# Designing a nanobody for a mixed helix-and-loop site on a gp6-like connector protein

The target is a phage gp6-like head-tail connector protein from Fructilactobacillus fructivorans. The site chosen on it poses a mixed chemical problem. Its helices offer greasy and aromatic side chains interrupted by small residues, which favors close, nonpolar packing. Around them lie acidic residues, lysines and a polar loop whose backbone can take part in hydrogen bonds. A binder has to fill the nonpolar part without crowding it and still satisfy the polar rim.

Target sequence: MPELNDFKDTIKVLGNDEDSLLQGYLNVAEANVQNAVGSNVPGFFERDEIRDAYNICVYSLAGAFYTYRIALSDTPTYDVSFTYKSLIGFMRSKYDVLESEQNEDDDNG

Starting nanobody sequence: QVQLQESGGGLVQAGGSLRLSCAASGNTDGIFIMGWYRQAPGKEREFVAAIAGNGLTFYADSVKGRFTISRDNAKNTVYLQMNSLKPEDTAVYYCASGTTDYWGQGTQVTVSS

Every structure here is modelled, and whether a substitution helps, hurts or leaves binding unchanged is likewise a computed judgement, not a measurement.

In the starting model, the nanobody's CDR1 places F32 against target residues T10, I11, G63 and Y66, and I33 against I56, Y59 and S60. In CDR2, G53 makes a backbone hydrogen bond to K12, N54 meets D9, L56 packs on D52, N55 and I56, and F58 packs on A53, L87 and F90. In CDR3, the backbone of G98 hydrogen-bonds to S60 and S81, while D101 reaches S81 and the backbone of F82. Framework residues Y37, R45, F47 and W103 add contacts around F82, T83, S86 and L87.

## G53N/N54S/G98L

This variant changes two neighboring CDR2 residues and one in CDR3: G53N, N54S and G98L. It is predicted to strengthen binding plainly and becomes the incumbent. G53 had only its backbone hydrogen bond to K12; the side chain of N53 hydrogen-bonds to the backbone of T10 and packs on T10 and K12. S54 keeps the contact with D9. L98 gives up the backbone hydrogen bonds to S60 and S81 but packs on T83. A likely reason is that two glycines gain side chains that can touch the target, though the three substitutions are not separated.

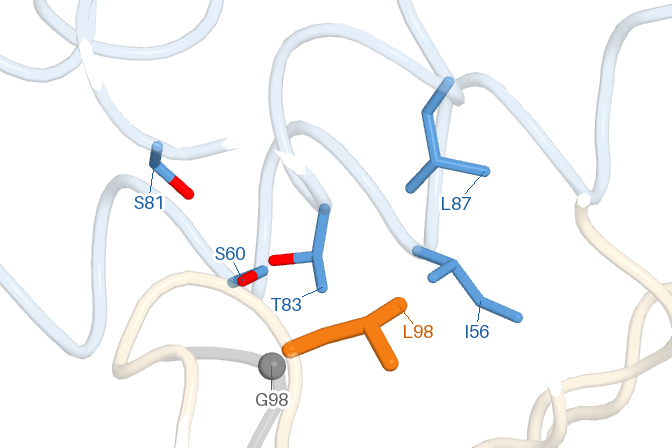
G98L near target residues I56, S60, S81, T83 and L87, with the old side chain in gray, the new one in orange and the target in blue. Dashes in these pictures mark polar contacts in a single prediction; a bond that most other predictions lack is treated as absent in the text.

## F32I/L56I/F58W

Here F32I in CDR1 joins L56I and F58W in CDR2. Predicted affinity is far lower, so the incumbent stays. Before the change, F32 packs on T10, I11 and G63, L56 on D52, N55, I56 and Y59, and F58 on D52, A53, L87 and F90. The model finds no reliable placement for the variant, so its new contacts cannot be read. One possible reason is size: tryptophan is bulkier than phenylalanine, and isoleucine at 32 is smaller and not aromatic. Which substitution does the damage is unknown.

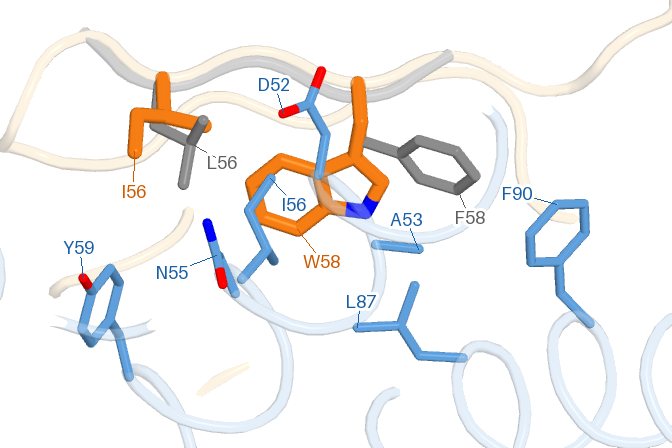
F58W and L56I, laid onto the earlier design's pose, near target residues D52, A53, N55, I56, Y59, L87 and F90.

## I31V/S54N/D101G

This variant combines I31V in CDR1, S54N in CDR2 and D101G in CDR3. It is predicted to weaken binding, and the incumbent is kept. Residue 31 has no steady target contact in either form. N54 appears to do more than S54, adding hydrogen bonds to T10 and to the backbone of D6 while still packing on D9. G101 loses the hydrogen bonds that D101 makes to S81, T83 and the backbone of F82, leaving a faint touch on T83. Nearby, T99 shifts from S60 and Y78 to G63 and A64. The lost polar contacts may outweigh the gained ones, but the set does not say which substitution matters.

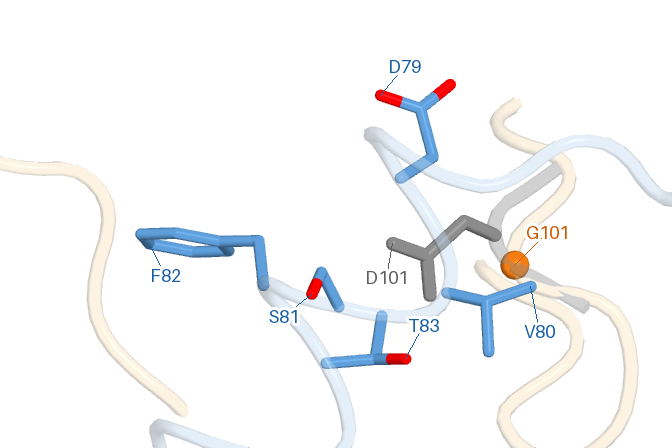
D101G near target residues D79, V80, S81, F82 and T83.

## I33V/L56S/T99Y

The substitutions are I33V in CDR1, L56S in CDR2 and T99Y in CDR3. Binding is predicted to weaken greatly, and the incumbent remains. I33 packs on I56, Y59 and S60, whereas V33 keeps only I56. L56 covers four target residues, and S56 merely grazes I56. Y99 trades the S60 contacts of T99 for packing on L61, A64 and Y84, and retains Y78. The likeliest reading is a loss of nonpolar surface at 33 and 56 that the larger tyrosine does not repay, though the substitutions are not tested apart.

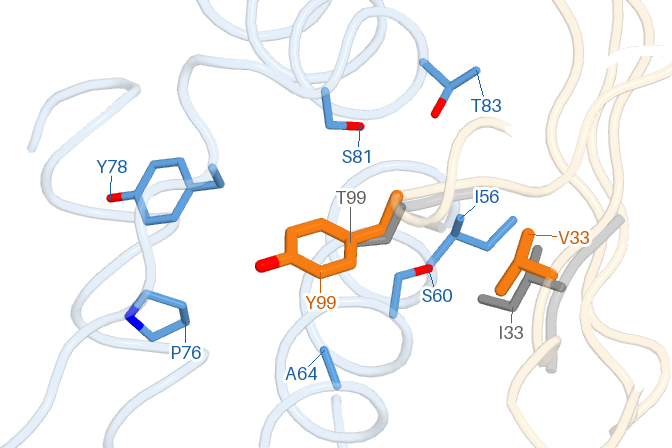
T99Y and I33V near target residues I56, S60, A64, P76, Y78, S81 and T83.

## F58A

This single substitution, F58A, replaces a large aromatic residue in CDR2 with a small one. It is predicted to strengthen binding plainly, and the variant becomes the new incumbent, adding A58 to N53, S54 and L98. F58 packs on D52, A53, L87 and F90; A58 lets go of L87 and F90, keeps D52 and A53, and gains I56. Elsewhere, I33 picks up T10 and the backbone of L98 hydrogen-bonds to T83, while Y37 loses its contacts with F82 and its hydrogen bond to S86. Relief of crowding by the smaller side chain is a plausible reason, but the contact changes alone do not prove it.

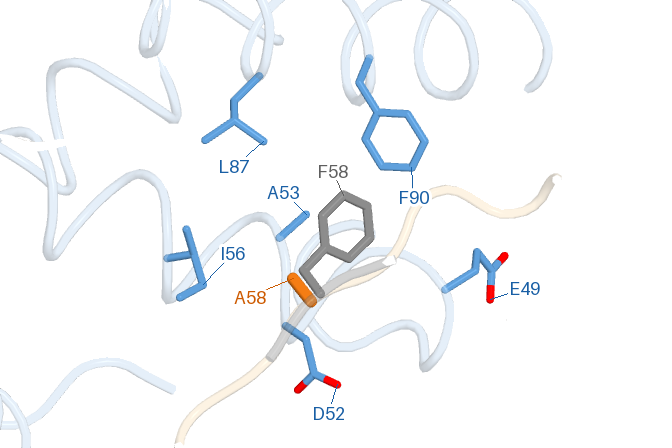
F58A near target residues E49, D52, A53, I56, L87 and F90.

## D101G

D101G now stands alone, removing the acidic side chain near the end of CDR3. Predicted affinity is essentially unchanged, so the incumbent is retained. D101 packs on S81 and hydrogen-bonds to both the side chain and the backbone of T83; G101 only brushes S81 and T83. A50 gains a contact with I56. Perhaps the cost of burying a charged side chain offsets its hydrogen bonds. That makes this substitution a less obvious culprit in the earlier I31V/S54N/D101G variant, although residue 58 was different there.

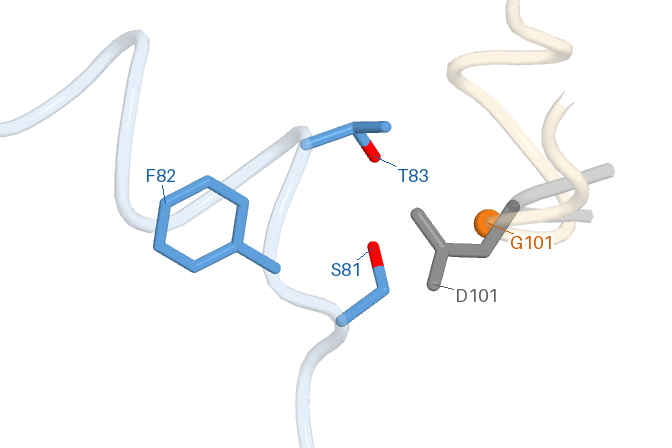
D101G near target residues S81, F82 and T83.

## F32L/L56S/Y59F

The three substitutions are F32L in CDR1 and L56S and Y59F in CDR2. The variant is predicted to bind far more weakly and is not adopted. F32 packs on T10, I11 and Y66, but L32 holds only I11. L56 packs on N55, I56 and Y59, while S56 just reaches I56. Residue 59 touches F90 lightly in either form. The probable reason is the loss of an aromatic ring at 32 and of nonpolar bulk at 56; their separate shares cannot be assigned.

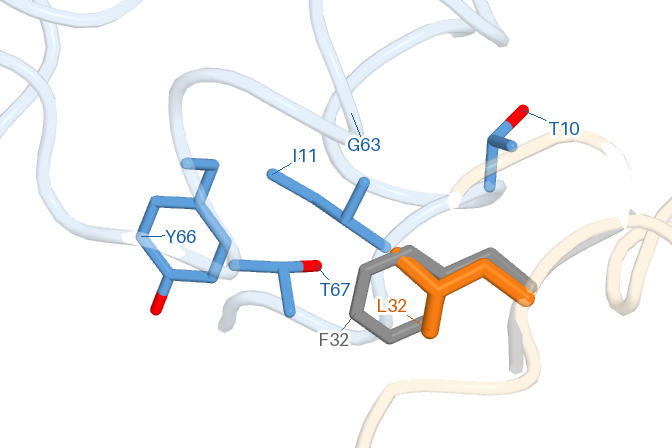
F32L near target residues T10, I11, G63, Y66 and T67.

## I33M/L98S/T100L

This variant pairs I33M in CDR1 with L98S and T100L in CDR3. Predicted affinity falls sharply, leaving the incumbent in place. I33 packs on T10, I56, Y59 and S60; L98 packs on T83 and makes a backbone hydrogen bond to it; T100 makes only light contact with T67 and Y68. No trustworthy arrangement emerges for the variant. Swapping nonpolar L98 for small, polar serine may contribute, but M33 and L100 are equally open to blame.

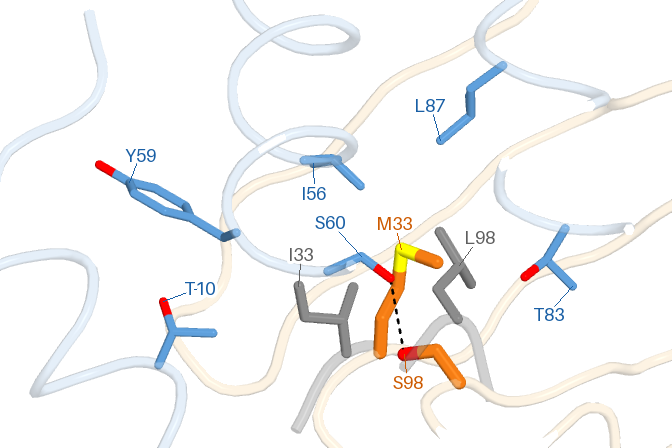
I33M and L98S near target residues T10, I56, Y59, S60, T83 and L87.

## I33R

I33R puts a long, positively charged side chain at the CDR1 position that faces T10, I56, Y59 and S60. On its own, it is predicted to weaken binding greatly, and the incumbent stands. The model cannot place the variant with confidence, so no replacement contacts can be described. The likely reason is that arginine's charge is poorly suited to a spot where isoleucine packs against I56 and Y59.

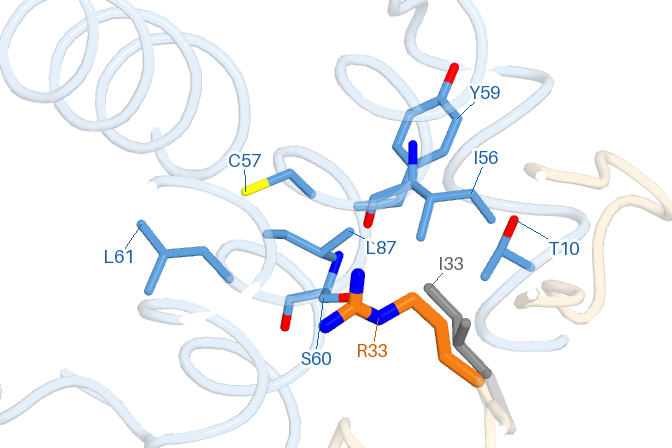
I33R, laid onto the earlier design's pose, near target residues T10, I56, C57, Y59, S60, L61 and L87.

## I31V

I31V trims a CDR1 side chain slightly while keeping it nonpolar. Binding is predicted to hold steady, and the incumbent is unchanged. Neither I31 nor V31 has a steady contact with the target, which fits the result: a small change of size away from the interface has little to disturb.

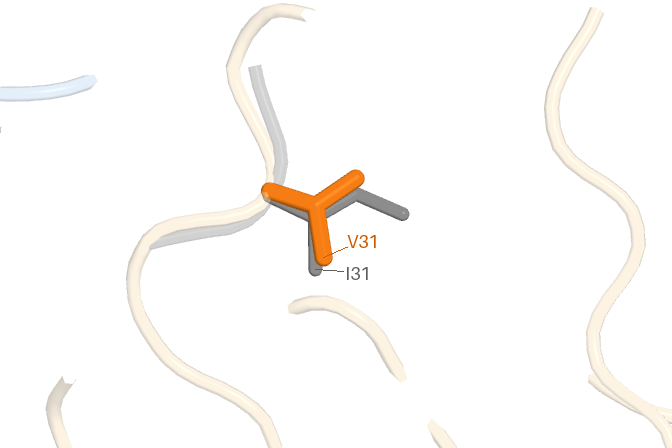
I31V in CDR1, where no target residue is close enough to be drawn.

## S97P

S97P places a proline at the start of the CDR3 stretch that meets the target. It is predicted to weaken binding severely, so the incumbent carries on. Residue 97 itself only skims T83, before and after. Around it, Y37 loses its hydrogen bond to the backbone of T83, T99 loses G63, and F32 exchanges Y66 for G63, while the backbone of L98 gains a hydrogen bond to S81. These modest shifts do not fully explain so large a drop; proline's restricted backbone may disturb the loop.

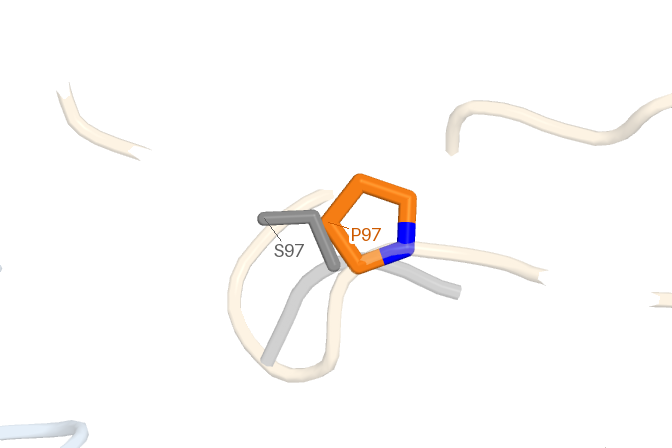
S97P in CDR3, where no target residue is close enough to be drawn.

## I33V/S54D/D101K

This variant brings together I33V in CDR1, S54D in CDR2 and D101K in CDR3. It is predicted to bind far more weakly, and the incumbent is kept. S54 lies lightly against D9 and T10, and D101 packs on S81 and hydrogen-bonds to T83. The variant's pose is too uncertain to show what replaces these contacts. An acidic D54 close to the target's acidic D9 could bring repulsion, but the valine and the charge reversal at 101 may matter as much.

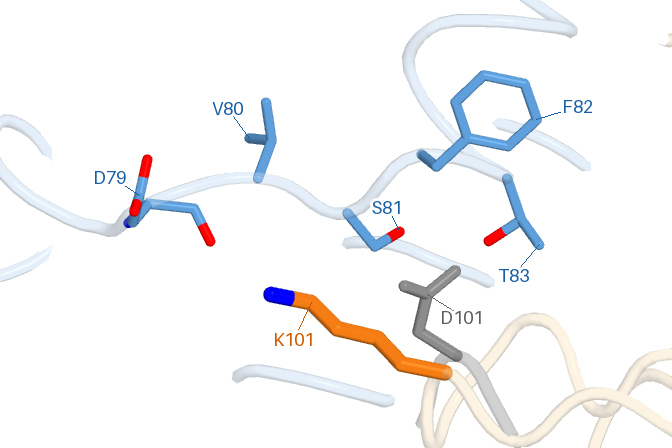
D101K, laid onto the earlier design's pose, near target residues D79, V80, S81, F82 and T83.

## I33V/S54N/A58F

I33V in CDR1 is combined with S54N and A58F in CDR2, the last restoring the original phenylalanine. Predicted affinity drops heavily, and the incumbent holds. A58 packs on D52, A53 and I56; with F58 and the other two substitutions, the complex has no dependable modelled pose. The larger F58 may again crowd the site, in keeping with the gain seen for F58A. V33 and N54 could also contribute, and their effects are not isolated.

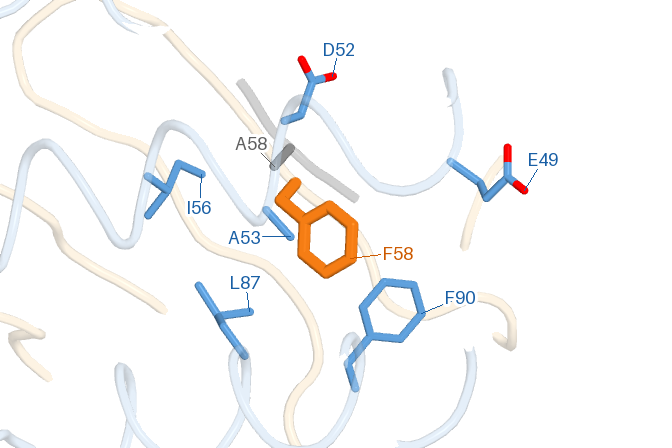
A58F near target residues E49, D52, A53, I56, L87 and F90.

## Y59F

Y59F removes a hydroxyl group from a CDR2 side chain and keeps the aromatic ring. The predicted strength of binding barely moves, so the incumbent stays. Both Y59 and F59 only graze the target's F90, and A50 picks up I56. The hydroxyl makes no contact with the target in the model, which probably explains why it can be spared. This also points to F32L, L56S or the pair as the source of the loss in F32L/L56S/Y59F.

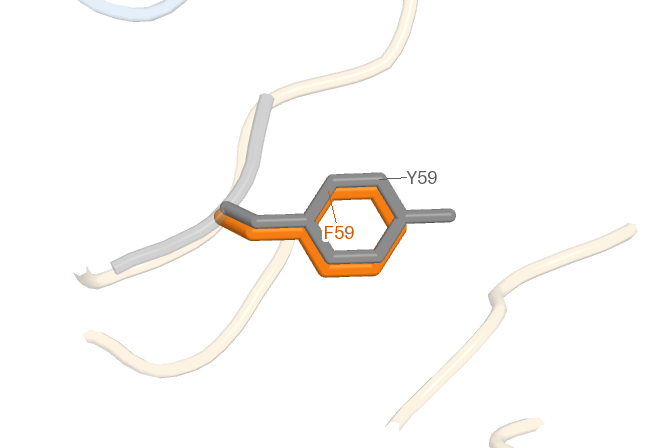
Y59F in CDR2, where no target residue is close enough to be drawn.

## S54F

S54F exchanges a small polar CDR2 residue for a large aromatic one. Alone, it is predicted to weaken binding, and the incumbent remains. S54 sits lightly against D9 and T10; F54 has only a slight touch on D9. L56 gains D52, but N53 loses its packing on K12. A bulky nonpolar ring is probably a poor partner for the charged D9.

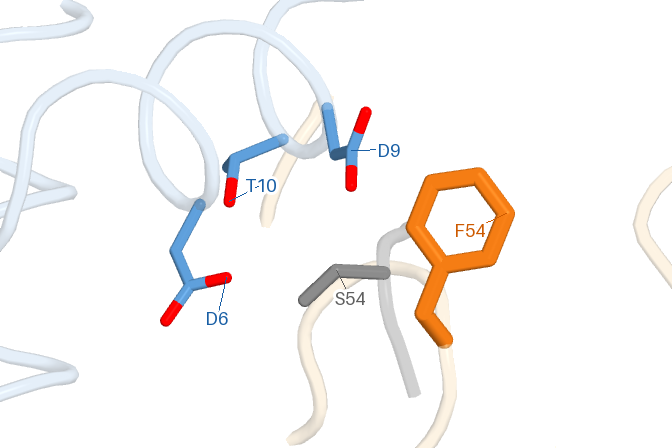
S54F near target residues D6, D9 and T10.

## G30E/A50L/D101G

The substitutions are G30E in CDR1, A50L in CDR2 and D101G in CDR3. The variant is predicted to weaken binding greatly and is not carried forward. G30 and A50 only lightly meet T67 and I56, respectively, and D101 makes its usual contacts with S81 and T83. No clear pose is available for the variant. Since D101G alone is neutral in this same background, suspicion falls on the added charge at 30, the added bulk at 50, or a combined effect.

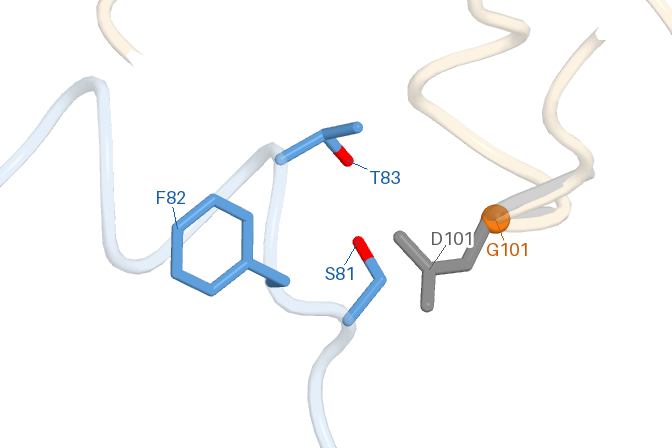
D101G near target residues S81, F82 and T83.

## The final design

The best design is the F58A variant, which differs from the start by G53N, N54S, F58A and G98L. It is predicted to bind far more strongly than the starting nanobody, with a confident modelled interface. Beyond the contacts already described, framework D61 forms a salt bridge with the target's K94.

Final nanobody sequence: QVQLQESGGGLVQAGGSLRLSCAASGNTDGIFIMGWYRQAPGKEREFVAAIANSGLTAYADSVKGRFTISRDNAKNTVYLQMNSLKPEDTAVYYCASLTTDYWGQGTQVTVSS

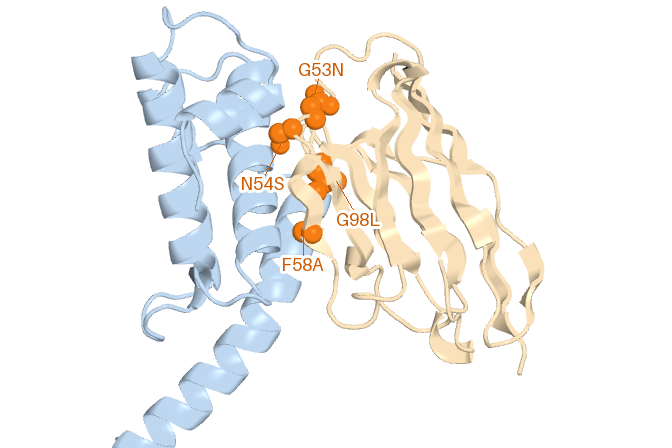
The whole final complex, with the target in pale blue, the binder in pale orange and the side chains that differ from the start shown as orange spheres.

## What this target wants from a binder

The predictions favor a nonpolar core built from F32, I33 and L56. I33 faces T10, I56, Y59 and S60, and arginine there is strongly disfavored even alone. Valine and methionine appear only in losing combinations, so they are doubtful rather than excluded. F32 and L56 likewise have no single-substitution test, but every variant that alters them is predicted to be much weaker. Keeping an aromatic residue at 32 and leucine at 56 is the cautious choice.

Position 58 favors a small side chain. Alanine improves predicted binding on its own, while the variants with tryptophan or a restored phenylalanine both fare badly, albeit alongside other substitutions.

At the polar edge, N53 is well matched to T10 and K12, and S54 to the neighborhood of D9. Phenylalanine at 54 is unfavorable by itself; asparagine and aspartate there remain unresolved. L98 offers nonpolar contact with T83, but its benefit, like that of N53, is known only as part of a group.

Contact alone is a poor guide to importance. D101 makes several hydrogen bonds, yet glycine is tolerated there in the final background, whereas S97 hardly touches the target and proline is strongly disfavored. Positions 31 and 59 accept the conservative changes tried. The predictions therefore favor protecting the nonpolar core, keeping 58 small, leaving S97 alone, and testing charge or bulk at 30 and 50 one substitution at a time.